Substitutions in a nanobody against a DUF4365 protein

The target is a DUF4365 domain-containing protein from Mycobacteriales.

Target sequence: MSRLGLGVDGAKSRYSQAYLSAVCSQSGHTLQEGRQDEDCWAVDTTVDLTAAPVLVQLKCTSSPKGKRKGDYRIPLKAHWVDSWSTKMVPVYVMLVVVPTLQDEWIEQAGEQTVHRTHAYWERFDPKRHKKAIVLPRSQRFQASTLKTWEMQLNDVFAGGAV

Starting nanobody sequence: DVQLVESGGGLVQAGGSLRLSCAASGFTFSKYNMYWGRQAPGKGREWVSGIEGKGGITAYASSVKGRFTISRDNAKNTLYLQMNNLKPEDTALYYCVKLADEGLNFYGAAGGGLYWGQGTQVTVSS

Structure prediction before any mutation:
């Protein structure tokens, strides 16, 4: 199963983008796939919101580490922080969690398909997220999350002139 | 004092072109990412385009990509938006936008959010 032209890291990267795409389809949002990168990342996936696109930096893992107080902690490399800090649109970080065994990622039973997958997110803030970003367990990614992102984007545009 | 003064708007037929300018003063222009925003009648404000302080990196809303070009002249403290193949849905008040904090994206603002100019009206007739 794992030797069909993709290594496990490549499979995780592709699967995380497929999962994001499926949820975005459910919410009615289009996206442009990002590129596969090191350590199971898929970088710069573009999700189209009403007022502007946003960028999603996707990490897929089967063994989430750095968990603190029930939340997921992702260490950040300095060059990621530098790159994300200069983006012209909002940047979101997402962790997609799958079972250790690749054969268990998708379970088919009867006329249903179950993705044994859950994902969490946080908006990147260059003032707060220097060495790590914490993804709260209360911020589970689902179709309604896109409405939250729309609201966050609109709040940025609500700023006043000085 | 920060000042952002837009110009170059007007009435144009669909398919036409306009070039907007924004004269900036009161801050070190080259240190700040700059943006164009717009507000169509009856709609909220939306982001149109952004450009990095040194001018090397640009980004566009999907609705204008391929038709609009953002640029800057740091020697003249001026931001530009070249708008080609204009459509009636481009009709809006266009704003030059600066973040309160230097060198940061939309979410890097501290204590103030965004500085908006007065805007320049673009009207595209069918």
């Amino acid at each position: 199963m794992s030797r069909l032209g993709l290594g496990v890291d490549g499979a995780k990267s592709r699967y995380s983008q497929a999962y994001l795409s499926a949820v975005c389809s459910q919410s009615g949002h289009t996206l442009q796939e990002g590129r596969q990168d090191e350590d199971c990342w898929a970088v710069d996936t573009t999700v189209d919101l009403t007022a502007a696109p946003v960028l999603v930096q996707l990490k897929c893992t089967s063994s989430p580490k750095g968990k603190r107080k029930g939340d997921y902690r992702i260490p950040l490399k300095a060059h990621w922080v530098d790159s994300w800090s200069t983006k012209m649109v909002p940047v979101y970080v997402m962790l997609v969690v799958v079972p250790t065994l690749q054969d268990e990622w998708i379970e088919q039973a009867g006329e249903q398909t179950v993705h044994r997958t859950h994902a969490y997110w946080e908006r990147f803030d260059p003032k707060r997220h220097k060495k790590a970003i914490v993804l709260p367990r209360s911020q589970r990614f689902q179709a309604s999350t896109l409405k939250t992102w729309e609201m966050q984007l609109n709040d940025v545009f609500a700023g006043g002139a000085v | 004092d920060v000042q952002l003064v837009e110009s170059g708007g007007g009435l144009v037929q669909a398919g036409g072109s306009l070039r907007l300018s924004c004269a900036a003063s009161g801050f070190t222009f080259s240190k700040y990412n700059m943006y164009w925003g717009r507000q169509a009648p009856g709609k909220g404000r939306e982001w149109v385009s952004g450009i990095e302080g040194k001018g090397g990196i640009t980004a566009y809303a999907s609705s204008v990509k391929g038709r609009f070009t953002i640029s800057r002249d740091n020697a003249k403290n001026t931001l530009y938006l070249q708008m080609n193949n204009l459509k009636p849905e481009d009709t809006a008040l266009y704003y030059c936008v600066k973040l309160a904090d230097e060198g940061l994206n939309f979410y890097g603002a501290a204590g103030g959010g965004l500085y908006w100019g007065q805007g320049t009206q673009v009207t595209v007739s069918s």

Every structure and every effect described here is a computed prediction, not a measurement.

The first variant carries Y115V in the binder's CDR3 loop, a substitution predicted to strengthen binding. The tyrosine only grazes target V162, and the valine makes no lasting contact, so the contacts do not explain the gain. This variant becomes the template, the best design so far and the base for further changes.

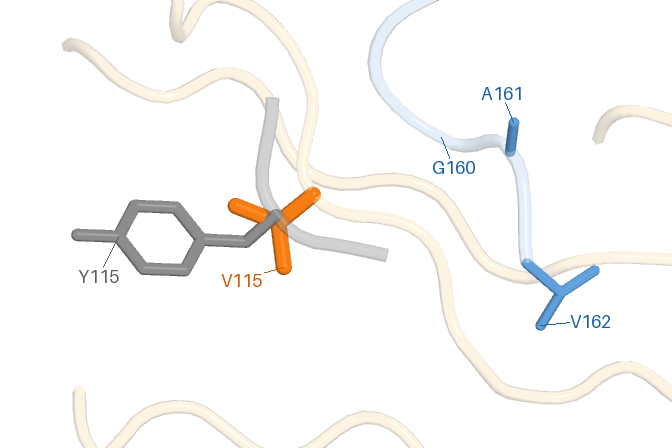
Y115V near target G160, A161 and V162, with the old side chain gray, the new one orange and target residues blue. The close-ups each come from a single predicted structure, whose polar contacts are dashed; the discussion ignores those that don't recur across predictions.

Per the model, L104F in CDR3 probably lowers affinity sharply. The leucine lightly brushes target P126 and K127, whereas the phenylalanine variant cannot be placed reliably on the target. A larger, rigid ring may not fit this part of the loop, and the template keeps its leucine.

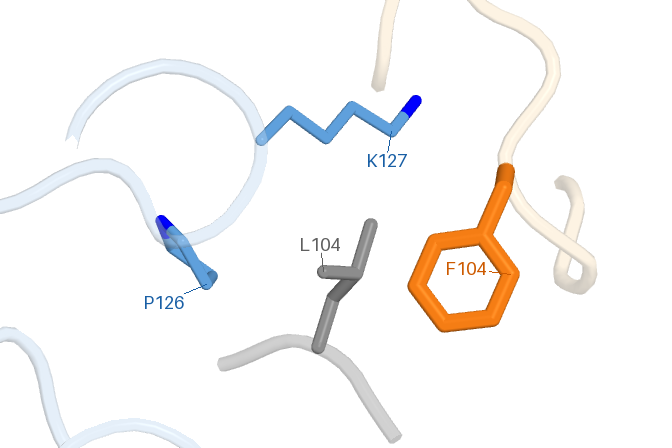
L104F laid onto the template's pose, beside target P126 and K127.

For A59Y in CDR2 together with F106K and L114T in CDR3, predicted affinity is severely compromised. In the template, A59 rests on target M88, F106 on target V89, P90, V156 and F157, and L114 on the last two of these. The variant has no dependable binding mode and is dropped. Charged lysine and polar threonine plausibly suit this greasy surface poorly, but no single substitution can be blamed.

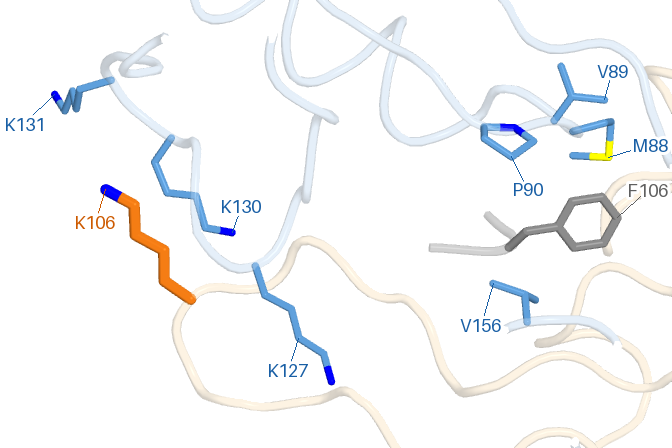
F106K laid onto the template's pose, near target M88, V89, P90 and V156.

When N33R and Y35Q in CDR1 are applied with A59R, binding should weaken greatly. All three original residues pack against target M88, and with them replaced the model settles on no clear complex. Surrounding a methionine with long, polar or charged side chains is probably unfavorable. None is kept.

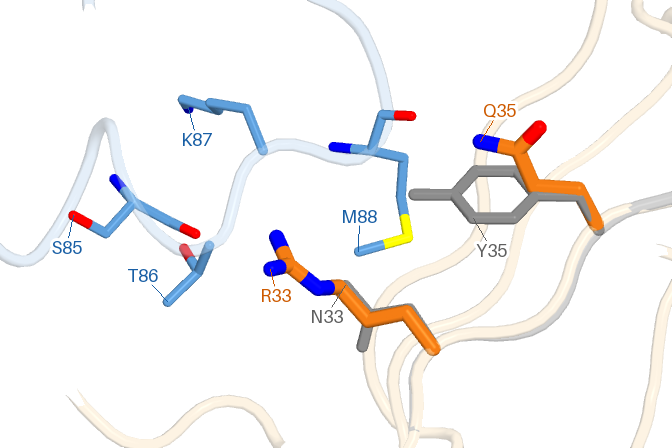
N33R and Y35Q laid onto the template's pose, near target K87 and M88.

Benchmarked against the template, the CDR3 variant D101Y ranks lower for predicted binding. The aspartate forms a salt bridge with target K127, which neutral tyrosine cannot do, and the variant's placement is uncertain. The charge pair appears useful, and D101 stays.

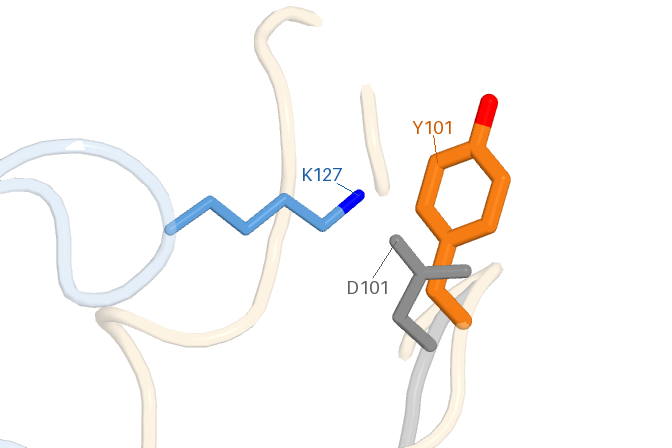
D101Y laid onto the template's pose, beside target K127.

What I51V in CDR2 is expected to do is weaken binding. Both side chains only skim target M88, but the nanobody shifts, and its N105 gains a hydrogen bond to the backbone of target W84. These contacts do not account for the loss, which shows that a new hydrogen bond need not mean a better design. I51 is retained.

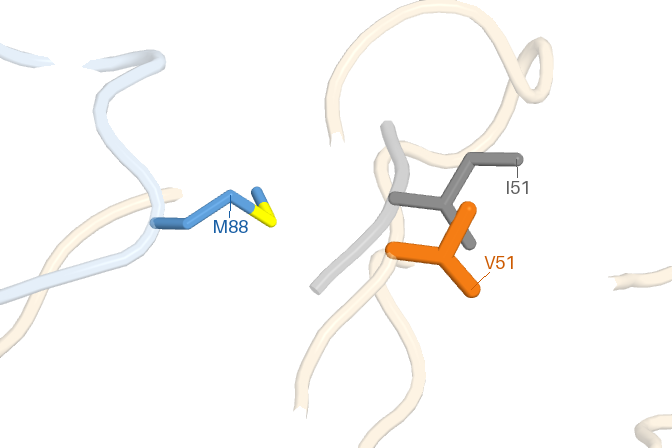
I51V beside target M88.

According to the model, N105V in CDR3 probably costs much of the affinity. The asparagine makes only glancing contact with target W84, K87 and V89, yet the valine variant finds no convincing pose. Asparagine tolerates backbone shapes that branched valine disfavors, so loop geometry may be the cause. The template is unchanged.

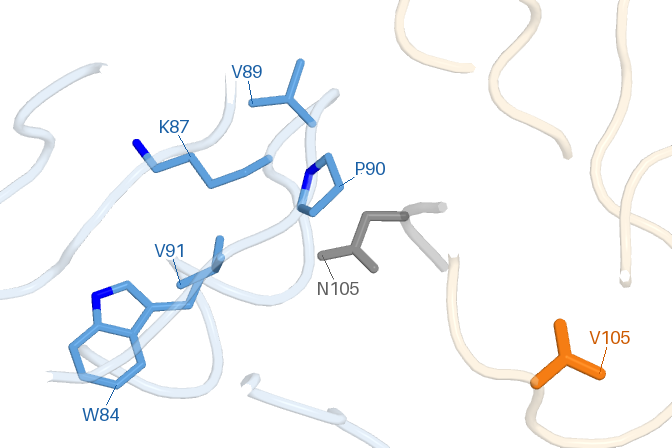
N105V laid onto the template's pose, near target W84, K87 and V89.

Predicted affinity for Y107I, also in CDR3, is badly compromised. The tyrosine lies against target P90 and R123, while the isoleucine variant cannot be docked with confidence and is discarded. A shorter side chain that branches close to the backbone may fail to reach that surface.

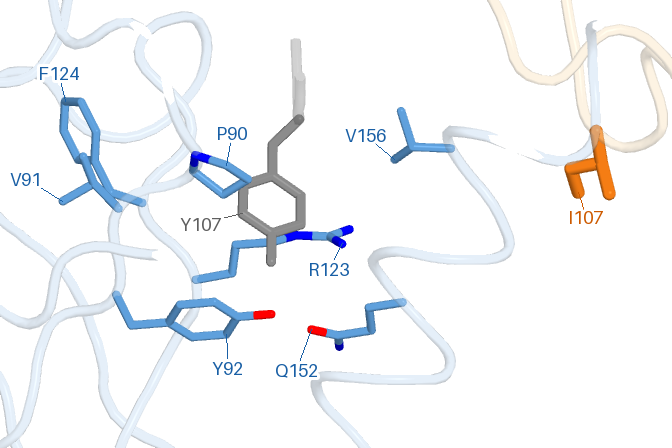
Y107I laid onto the template's pose, near target P90, R123, Q152 and V156.

With Y107T in place, binding should also fall steeply. Again no trustworthy pose replaces the packing against target P90 and R123. Threonine is more polar than isoleucine but shares its early branch and limited reach, which suggests that shape is the common problem. The template keeps its tyrosine.

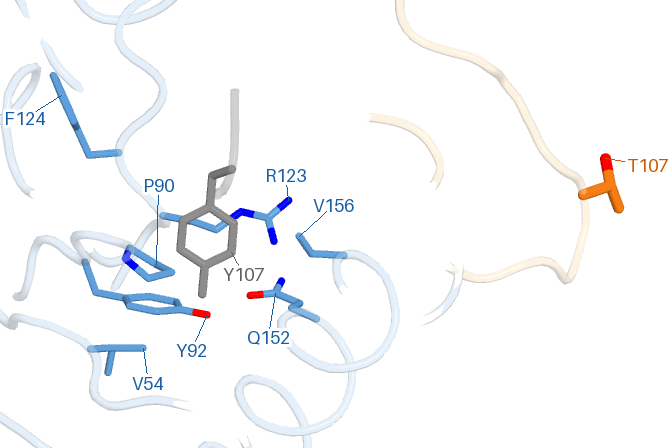
Y107T laid onto the template's pose, near target P90, Y92 and R123.

Compared with the template, a variant combining I57E in CDR2 with L99P and Y107M in CDR3 ranks higher for predicted binding. Binder position 57 trades a faint contact with target M88 for a salt bridge with target K87, while position 99 has no steady contact before or after. M107 keeps the tyrosine's partners, target P90 and R123, and adds Q152, L153 and V156 on a target helix. Long, flexible methionine may reach where isoleucine and threonine cannot.

The nanobody also shifts. Its N105 gains a hydrogen bond to the backbone of target V89, its F106 exchanges target V156 for A52, and its W47 loses a backbone hydrogen bond with target A51. The gain cannot be assigned to one substitution, and all three enter the template.

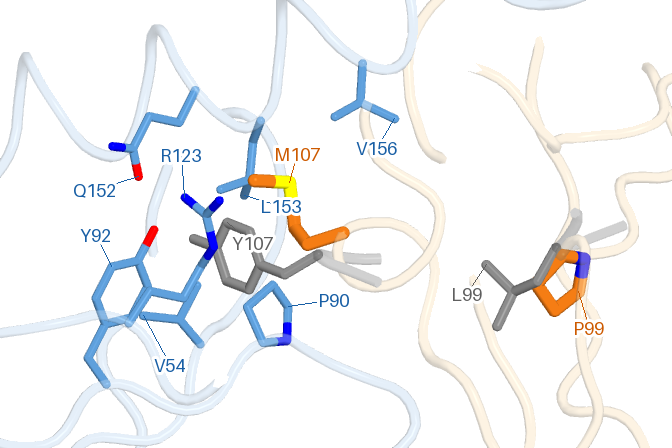
Y107M and L99P, with target P90, R123, Q152, L153 and V156.

The predicted effect of A59W is to weaken binding greatly. The alanine sits against target P53 and M88, and the tryptophan against target L55 and M88. Binder N105 loses both its hydrogen bond and its packing with target V89, and binder F106 moves from target A52 to M88. The bulky ring seems to disturb how CDR3 sits, and it is not adopted.

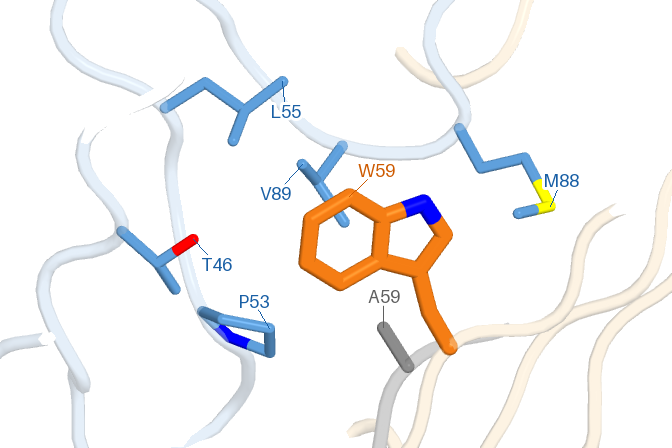
A59W among target P53, L55, M88 and V89.

Per the model, G50Y in CDR2 probably reduces affinity by a wide margin. The glycine just reaches target M88, and the tyrosine variant has no well-defined placement. There may be no room for a ring here, and G50 remains.

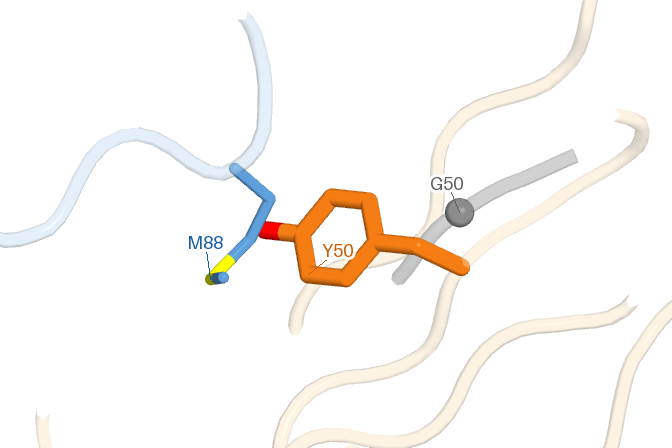
G50Y laid onto the template's pose, beside target M88.

For L104G, predicted affinity is improved. The leucine's light contact with target P126 and K127 gives way to equally light contact with target S85, K87 and M88. In the binder's framework, R45 gains a hydrogen bond to the backbone of target F157, E46 packs against target A51, and W47 recovers its backbone bond with that alanine. Meanwhile binder E57 loses its salt bridge, and target M88 loses a backbone hydrogen bond from binder Y35 and close packing with binder A59. Glycine may let the loop relax and the framework settle, which would fit the poor result with phenylalanine. This variant becomes the template.

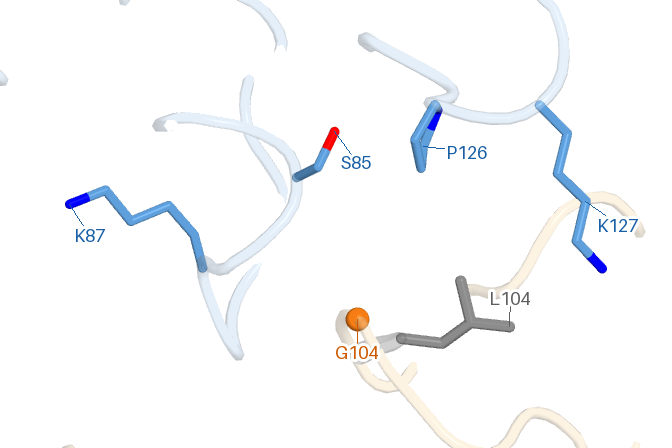
L104G with target S85, K87, P126 and K127.

When A59W is applied to this new template, binding should again weaken greatly. The alanine now only grazes target M88, whereas tryptophan presses on target A52, P53, M88 and V89. Binder Y35 and N105 gain hydrogen bonds to the target backbone at M88 and K87, respectively. However, binder W47 loses its packing with target P53 and V89, and binder S62 its hydrogen bond to target D48. The new ring appears to compete with W47 for the same surface, and the alanine stays.

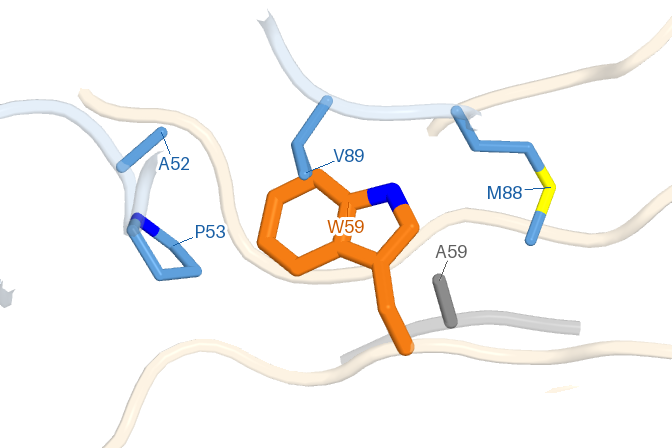
A59W among target A52, P53, M88 and V89.

Set against the template, the A59M variant ranks about equally for predicted binding. Methionine replaces the alanine's faint contact with packing against target P53 and V89, and binder Y35 regains its hydrogen bond to the backbone of target M88. A flexible chain seems to fit where tryptophan does not, but it brings no clear benefit and is not carried forward.

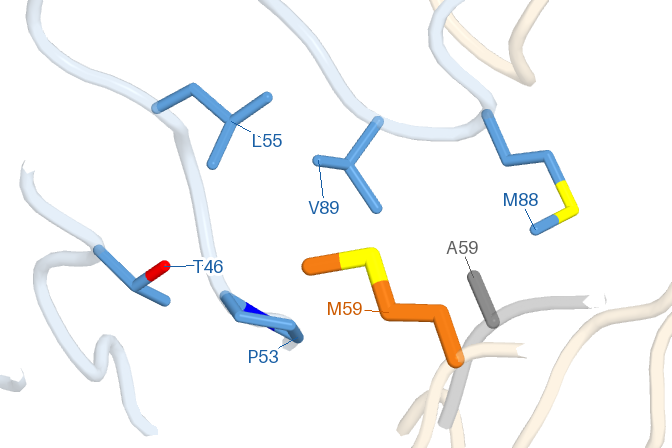
A59M among target P53, L55, M88 and V89.

The best design overall carries I57E, L99P, L104G, Y107M and Y115V. Its interface is modelled with confidence, and its predicted binding is far better than that of the starting nanobody.

Final sequence: DVQLVESGGGLVQAGGSLRLSCAASGFTFSKYNMYWGRQAPGKGREWVSGIEGKGGETAYASSVKGRFTISRDNAKNTLYLQMNNLKPEDTALYYCVKPADEGGNFMGAAGGGLVWGQGTQVTVSS

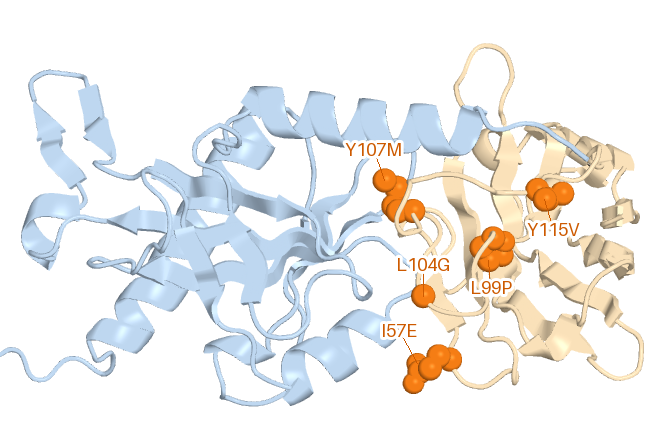
The final complex, with the target pale blue, the binder pale orange and side chains that differ from the start as orange spheres.

The predictions favor a binder that covers the target's hydrophobic surface around A52, P53, M88, V89, P90, L153, V156 and F157. On the binder, aromatic W47, F106 and W116 and nonpolar M107 and L114 do most of this, while Y35 and N105 lie against target M88. Polar contacts complete the site: an acidic side chain at binder position 101 pairs with target K127, binder S62 bonds to target D48, and binder R45 and W47 bond to the target backbone.

The predictions also favor glycine at binder positions 50 and 104, isoleucine at 51, asparagine at 105, valine at 115, and a small or flexible side chain at 59. They disfavor bulky rings at 50, 59 and 104, short branched residues at 105 and 107, and loss of the charge at 101. Polar or charged replacements facing the hydrophobic surface also look best avoided, although that evidence comes mostly from combined substitutions.